User: How can a binder cover a broad, greasy protein surface without stranding the polar groups along its rim? The target is an NADPH-dependent F420 reductase from Pseudomonadota, possibly just one domain.

Target: MSIGIIGAGNIGSAFARALARNSISATIANSRGPASLAVLETELKPFIKAGTLEEAASADIVLVAVNWSKLPKALATLPDFGGRIVIDANNPIEAPLFRPAELNGRLSTEVFADLVPGARVVKAF

Starting binder: GKIKIEYKDGSVDYLPEEVFDRYVEKIVKKEGMTEKEKKMLSPLLRILLKVLAEQGAFTPAELQALYNSVQ

Predicted structure:
């Protein structure tokens, strides 16, 4: 089974480092492209590889560790997940800009699910 | 074993390691996963929860809710 990480901020990079310490391989991506992650990839060889968003999203299990405000931009171009598992590592408390009226009465979990069509979403929180 | 929880304000708390283990079991059971999926996902979720704790991602209220959910 392959593992993808979308987002290389504090949580995403710490998770990648923890996977490498456990000899677990993964592809990590951000919206800036794999060249932006070359230092991290070199640090965590051979376990962690920098890839495109599409490469990370094609994994069997995908962790999303992107701030709530950046989710639509990070996820907008990804294809249907085809029943693959997506772990939502976002803290819903850190999305205070989405008031109930602006979310049209929807739960943050429902909004997240629309951004990862076809995924089976697992929330860590 | 205990897990050190560092909050954003710099204060510290400690949580028995098995609380995260029980919480992971609850997540994978609730999500209706196959046994193969549980075997792959459980260690990843445990690693993730420890990372979140180390990074100060939990509030006290979130940890209390997590603790209560597995009592």
């Amino acid at each position: 089974m392959s593992i993808g990480i979308i987002g290389a901020g504090n949580i995403g990079s710490a998770f990648a480092r923890a996977l490498a310490r456990n000899s677990i391989s993964a592809t990590i991506a951000n919206s800036r492209g794999p060249a932006s992650l070359a230092v991290l990839e070199t640090e965590l060889k051979p376990f962690i590889k920098a890839g495109t968003l599409e490469e990370a999203a094609s994994a069997d299990i995908v962790l999303v560790a992107v701030n709530w405000s950046k989710l639509p931009k990070a996820l907008a171009t990804l294809p249907d997940f085809g029943g693959r598992i997506v772990i939502d590592a976002n803290n819903p408390i850190e999305a205070p800009l989405f008031r109930p009226a602006e979310l049209n009465g929807r739960l943050s979990t429902e909004v997240f699910a629309d951004l990862v069509p076809g995924a089976r979403v697992v929330k860590a929180f | 074993g205990k897990i050190k929880i560092e909050y954003k304000d710099g204060s510290v708390d400690y949580l028995p390691e098995e609380v995260f283990d029980r919480y992971v079991e609850k997540i994978v059971k609730k999500e209706g996963m196959t046994e193969k999926e549980k075997k792959m996902l459980s260690p990843l979720l445990r690693i993730l929860l420890k990372v979140l704790a180390e990074q100060g991602a939990f509030t006290p209220a979130e940890l209390q809710a997590l603790y209560n959910s597995v009592q």

Model: This binder lays its second helix across that surface. All structures and binding changes here are computed predictions, with nothing measured. Each trial is compared with the parent, the best design so far.

User: Binder Glu31, in helix 1, rests against target Val122. Gain, loss or no change from Glu31Arg?

Model: No change is predicted, so the parent stays. Arginine also meets Val122, perhaps because either side chain's carbon stem serves.

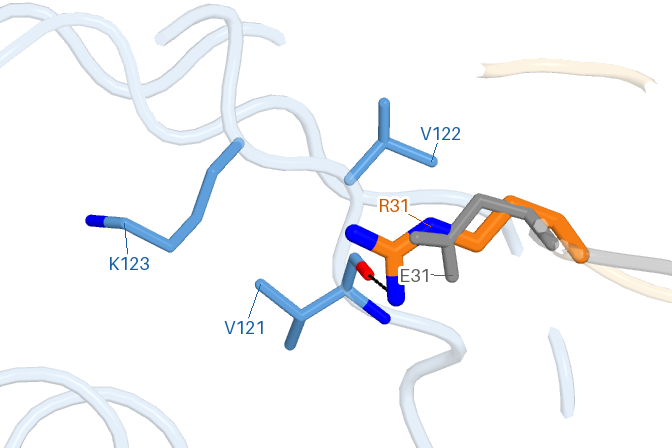
Glu31Arg by target Val121, Val122 and Lys123, with the old side chain gray, the new orange and the target blue. Here and below, any dashes link polar atoms that lie close in one sampled model; the text counts only contacts that most of the models share.

User: Say we engineer Leu44Arg into helix 2, where leucine contacts target Ile3 and Ile61. Gain, loss, or no real change?

Model: A large predicted loss, with no reliable placement of the binder. Burying a charge among hydrocarbons probably costs too much.

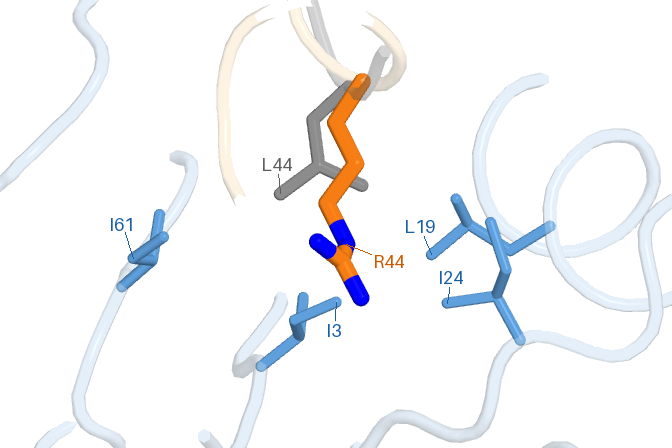
Leu44Arg overlaid on the parent's pose, near target Ile3 and Ile61.

User: Loop residue Ala57 grazes target Ile11, Asn91 and Phe125. Would you expect Ala57Leu to help?

Model: No, it is expected to hinder engagement. Leucine reaches Ile11, but binder Gln55 loses that contact and Val51 loses target Phe15, suggesting crowding.

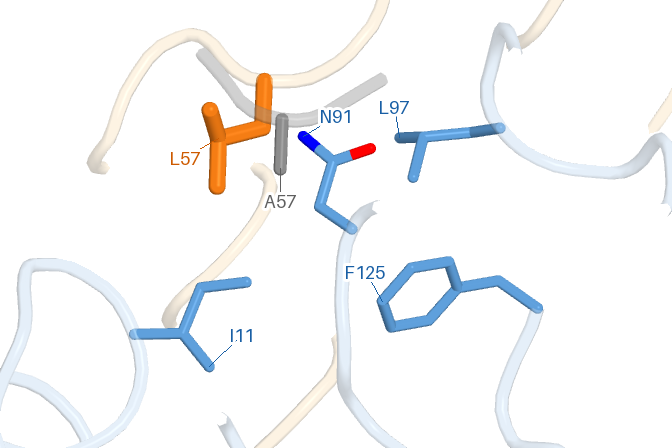
Ala57Leu beside target Ile11, Asn91 and Phe125.

User: In helix 2, Glu37 touches target Ile85 and salt-bridges Arg120, while Leu52 meets target Ile11 and Phe125. Would Glu37Ile with Leu52Trp bind better or worse than the parent?

Model: About the same in the prediction, so neither is kept. Tryptophan adds target Ala89, Pro92 and Ala124, while isoleucine forfeits the salt bridge. The effects may cancel.

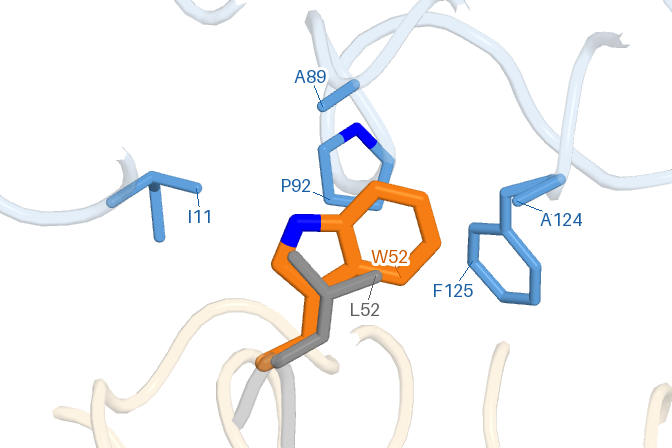
Leu52Trp among target Ile11, Ala89, Pro92 and Phe125.

User: Binder Leu44 sits on target Ile3 and Ile61, and Leu48, a turn along, on target Phe15, Leu63 and Ala89. Gain, loss or no change from Leu44Phe with Leu48Phe?

Model: A large predicted loss. The rings touch more of the target, but binder Glu37, Leu41 and Ile47 each lose packing. The combined bulk may keep the helix from seating.

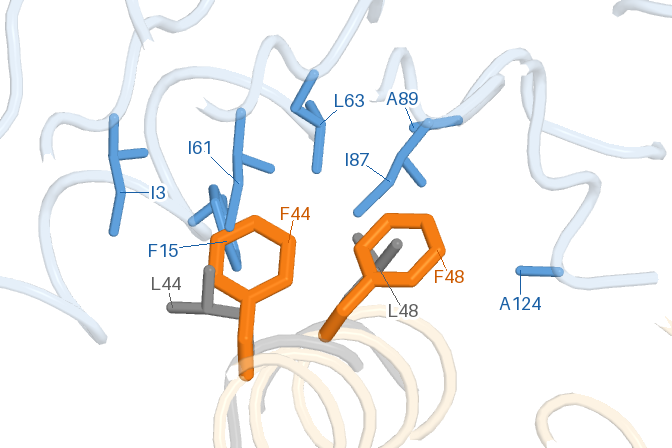
Leu44Phe and Leu48Phe against target Ile3, Phe15, Ile61 and Leu63.

User: Helix 2's Met40 covers target Met1, and Leu41 target Ile61 and Ile87. Say we combine Met40Leu, Leu41Arg and Leu48Phe. Gain, loss, or no real change?

Model: A large predicted loss, leaving the binding position uncertain. A buried arginine is a plausible cause, though no swap is isolated.

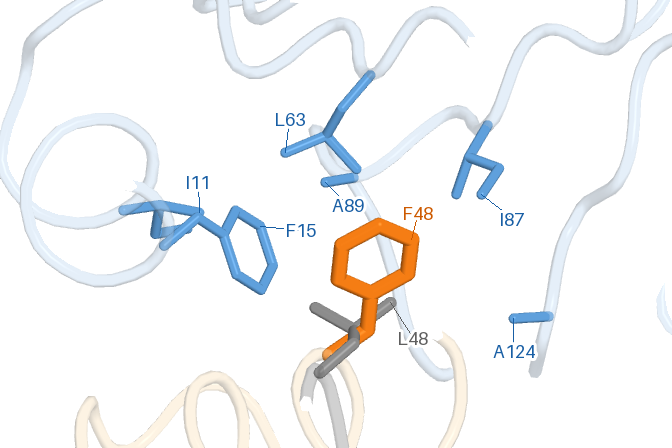
Leu48Phe near target Phe15, Leu63 and Ala89.

User: In the binder's loops, Lys8 salt-bridges target Glu94, Met33 skims target Ile85 and Val122, and Ala57 grazes target Ile11. Should Lys8Arg, Met33Ala and Ala57Gly help?

Model: No, predicted engagement seems unaffected, and the parent stays. Arg8 trades the salt bridge for packing against target Ile93, and the shortened residues make no lasting contact. They probably had little to lose.

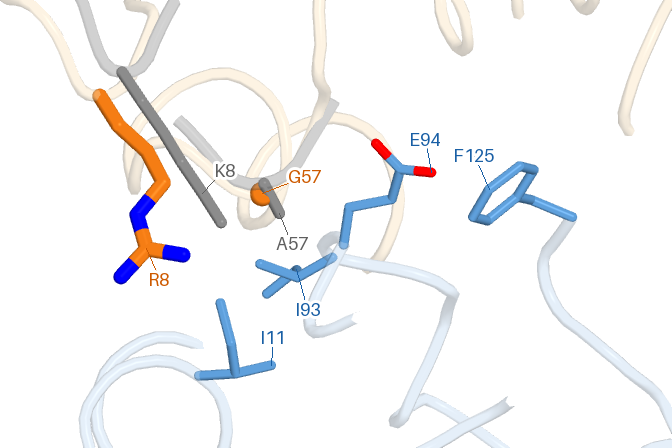
Lys8Arg and Ala57Gly with target Ile11, Ile93 and Glu94.

User: Binder Leu52 meets target Ile11 and Phe125, Gln55 target Ile11 and Ala14, and helix 3's Glu62 target Ile93 and Phe125. Better or worse with Leu52Met, Gln55Glu and Glu62Lys?

Model: Better, by prediction, and this becomes the parent. Met52 and Lys62 lie against Phe125, Glu55 keeps glutamine's partners, and binder Met33 settles onto target Ile85. Flexible methionine or the rearranged charges could help, but the contacts single out neither.

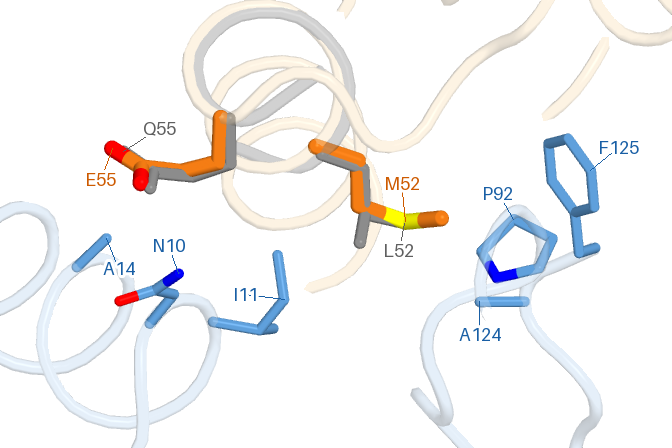
Gln55Glu and Leu52Met by target Ile11, Ala14 and Phe125.

User: Binder Phe58, in a loop, and Lys62 both lean on target Phe125. Gain, loss or no change from Phe58Tyr with Lys62Asn?

Model: No predicted change, so neither is kept. Tyrosine preserves the ring contact, while asparagine only brushes the target. New polar contacts from binder Lys8 and Tyr23 may compensate.

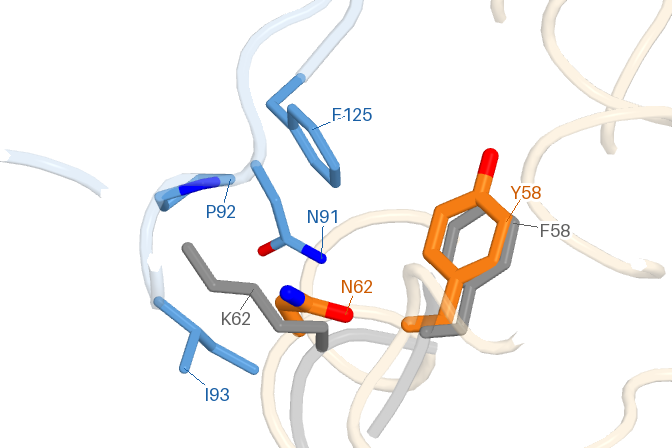
Lys62Asn and Phe58Tyr near target Asn91, Ile93 and Phe125.

User: Glu6 in strand 1 and Pro43 in helix 2 make no lasting target contact. Say we introduce Glu6Thr and Pro43Thr. Gain, loss, or no real change?

Model: A predicted gain, and both carry forward. Thr6 stays clear and Thr43 just grazes target Ile24, but binder Leu41 gains target Val122 and Leu44 gains target Phe15. Proline lacks a backbone NH, so replacing it may let the helix settle, though Thr6 could contribute.

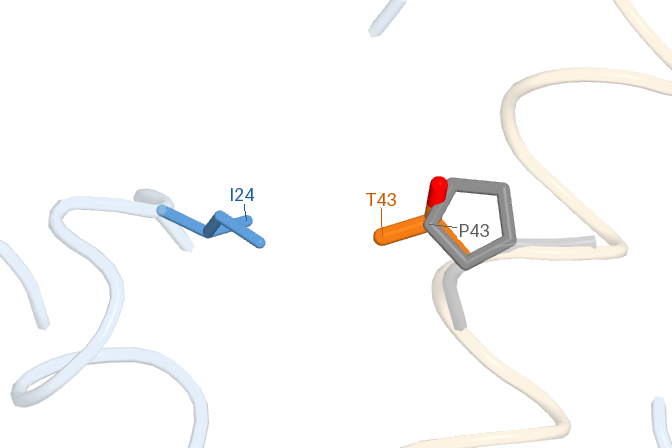
Pro43Thr beside target Ile24.

User: Binder Leu48 nestles among target Phe15, Leu63 and Ala89. Would you expect Leu48Arg to help?

Model: No, it is predicted to hinder binding. Arginine hydrogen-bonds to target Phe125's backbone but loses Leu63. That bond probably cannot repay stripping water from a charge.

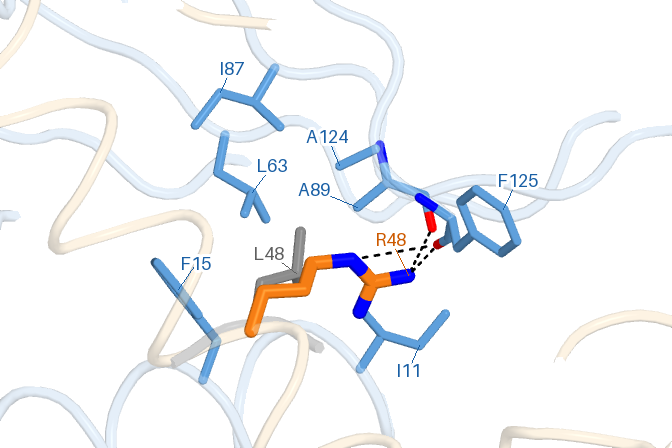
Leu48Arg among target Phe15, Leu63, Ala89 and Phe125.

User: Binder Met33 touches target Ile85, Leu49 has no steady partner, and Lys62 touches target Phe125. Better or worse with Met33Leu, Leu49Met and Lys62Tyr?

Model: Neither, as modelled, so the parent stays. Met49 and Tyr62 both contact Phe125, the tyrosine also bonding to its backbone. Leu33's looser hold on Ile85 may offset this.

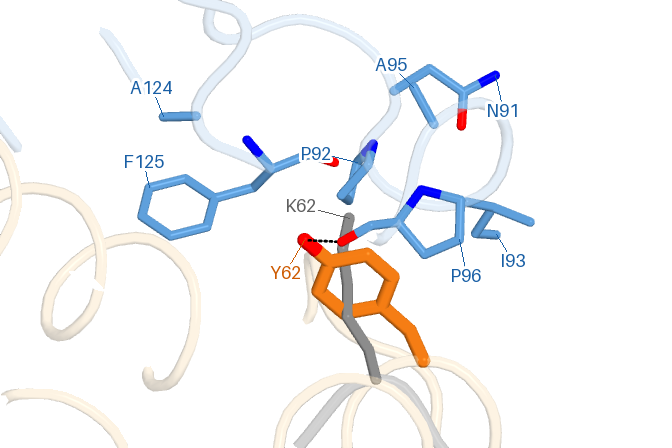
Lys62Tyr near target Asn91, Ile93 and Phe125.

User: Binder Glu55 lies against target Ile11 and Ala14, while the binder's own Leu63, in helix 3, has no steady target contact. Gain, loss or no change from Glu55Gln with Leu63Gly?

Model: A predicted loss. Contacts at both positions are unchanged and don't explain it. Glycine may destabilize helix 3, or the charge at 55 may matter.

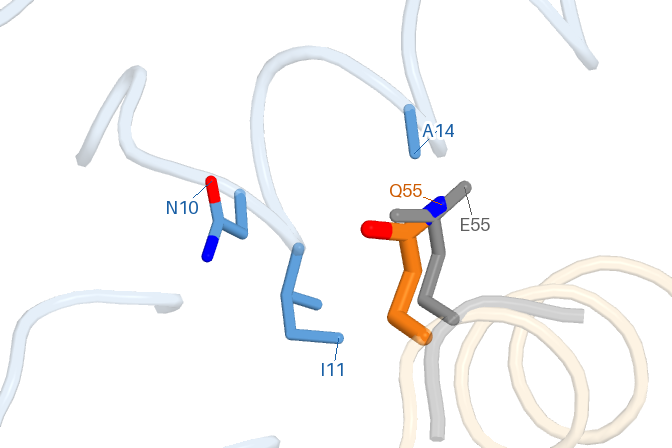
Glu55Gln by target Asn10, Ile11 and Ala14.

User: Binder Gly32 makes a backbone hydrogen bond to target Arg120, Leu49 lacks a partner, and Val51 meets target Ala14 and Phe15. Say we make Gly32Ser, Leu49Met and Val51Leu. Gain, loss, or no real change?

Model: A large predicted loss. Ser32 and Leu51 keep those contacts and Met49 skims target Ala124, but binder Ile47 loses target Leu19 and Glu55 loses target Ala14. Leucine may wedge the helix outward, or serine may strain the loop.

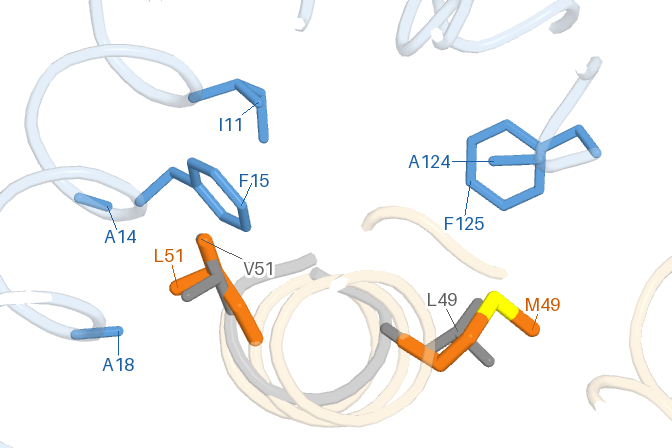
Val51Leu and Leu49Met with target Ala14, Phe15 and Ala124.

User: Binder Thr43 grazes target Ile24, and Ala57 target Ile11. Should Thr43Pro with Ala57Tyr help?

Model: No, predicted binding is far worse. Tyrosine reaches target Ile11 and Asn91, but the Leu41 and Leu44 contacts that arrived with Thr43 vanish, as does Gly32's hydrogen bond. Proline and loop crowding could both contribute.

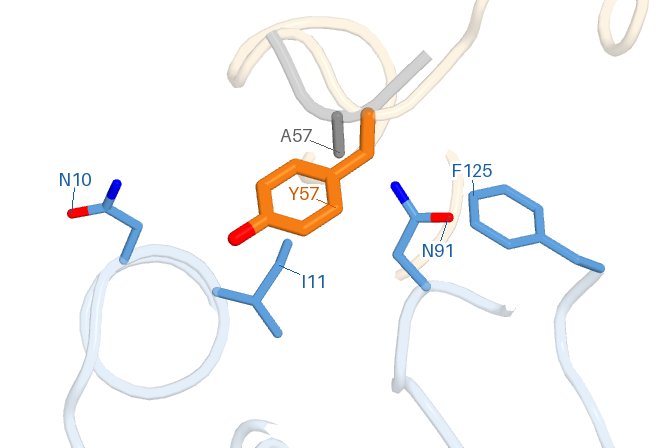
Ala57Tyr beside target Ile11 and Asn91.

User: Binder Glu37 touches target Met1 and Ile85 and pairs with Arg120, Thr43 skims target Ile24, and Leu48 meets target Phe15, Leu63 and Ala89. Better or worse with Glu37Asp, Thr43Asp and Leu48Met?

Model: Far worse, by prediction. Methionine adds target Ile87 and Ala124, but neither aspartate holds a contact. Aspartate suits helices poorly and may be too short at 37 to reach Arg120, though the blame can't be divided.

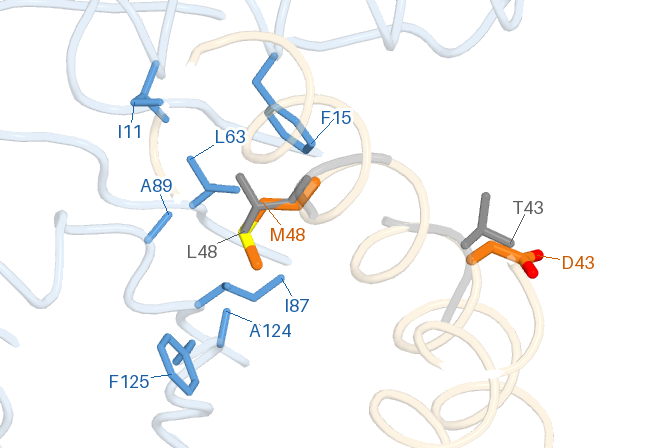
Leu48Met and Thr43Asp, with target Phe15, Leu63 and Ile87.

User: Binder Thr43 brushes target Ile24, and helix 3's Ala65 has no steady partner. Gain, loss or no change from Thr43Pro with Ala65Glu?

Model: A predicted loss. Neither new residue engages, and again binder Leu41 loses target Val122 and Leu44 loses target Phe15. That pattern suggests proline alters how the helix sits.

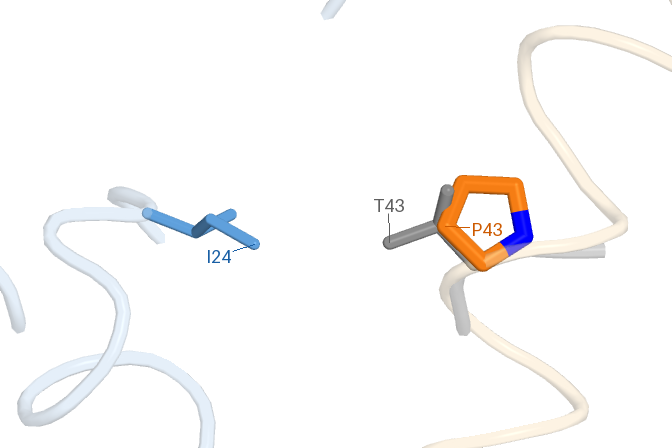
Thr43Pro near target Ile24.

User: Say we pair Thr43Pro, by target Ile24, with Tyr67Ile, at a helix 3 position without steady target contact. Gain, loss, or no real change?

Model: A large predicted loss. The binder shifts, Pro43 now grazes target Ala124 and Phe125, and binder Tyr23 and Gly32 lose their hydrogen bonds. Ile67 stays off the target, so any effect of it may come through the binder's fold.

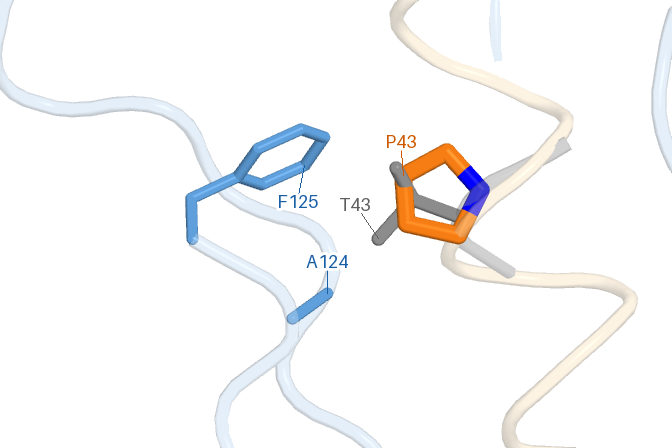
Thr43Pro near target Ala124 and Phe125, with the parent overlaid on the variant's pose.

User: In this parent, Glu31 has no lasting target contact. Would you expect Glu31Arg to help?

Model: Yes, it is predicted to help, and it is kept. Arginine lies against target Arg120 and hydrogen-bonds to Val121's backbone, while binder Ile27 gains target Val122. This swap is neutral in the starting binder, so the intervening changes probably position it to donate that bond.

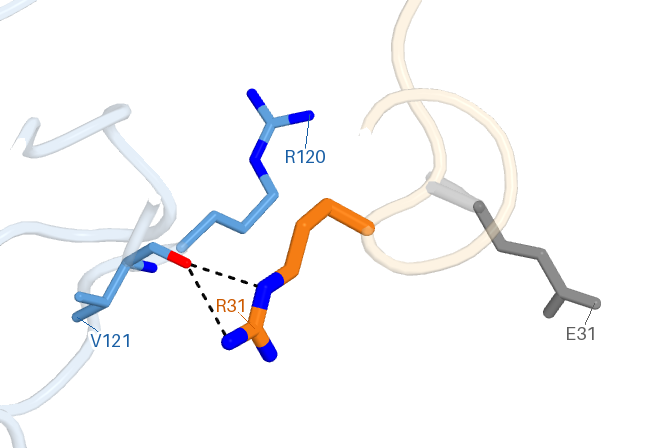
Glu31Arg beside target Arg120 and Val121.

User: Which design comes out best?

Model: The one carrying Glu6Thr, Glu31Arg, Pro43Thr, Leu52Met, Gln55Glu and Glu62Lys. Its interface is confidently modelled, and its predicted binding is far better than the starting binder's.

Final binder: GKIKITYKDGSVDYLPEEVFDRYVEKIVKKRGMTEKEKKMLSTLLRILLKVMAEEGAFTPAKLQALYNSVQ

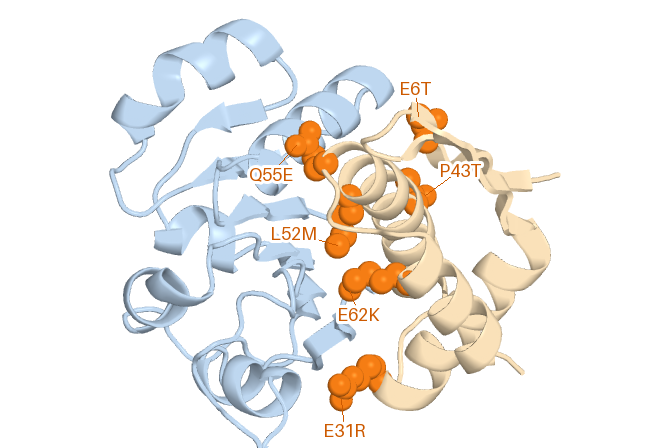
The final complex, target pale blue and binder pale orange, with side chains that differ from the start as orange spheres.

User: What does this target want from a binder?

Model: The predictions favor a helix with a moderately sized aliphatic face: binder Leu41, Leu44, Leu45, Ile47, Leu48 and Val51 over the patch around target Phe15, Ile61 and Ile87. Binder Tyr23, Met52 and Phe58 add hydrophobic cover around target Phe125.

At the rim they favor long polar side chains, with Glu37 pairing with target Arg120 and Arg31 reaching the target backbone, while position 62 accepts several kinds. They disfavor arginine at 44 or 48 and bulk at 57. Combined swaps also argue, less certainly, against proline at 43, arginine at 41, aspartate at 37, leucine at 51 and paired phenylalanines at 44 and 48.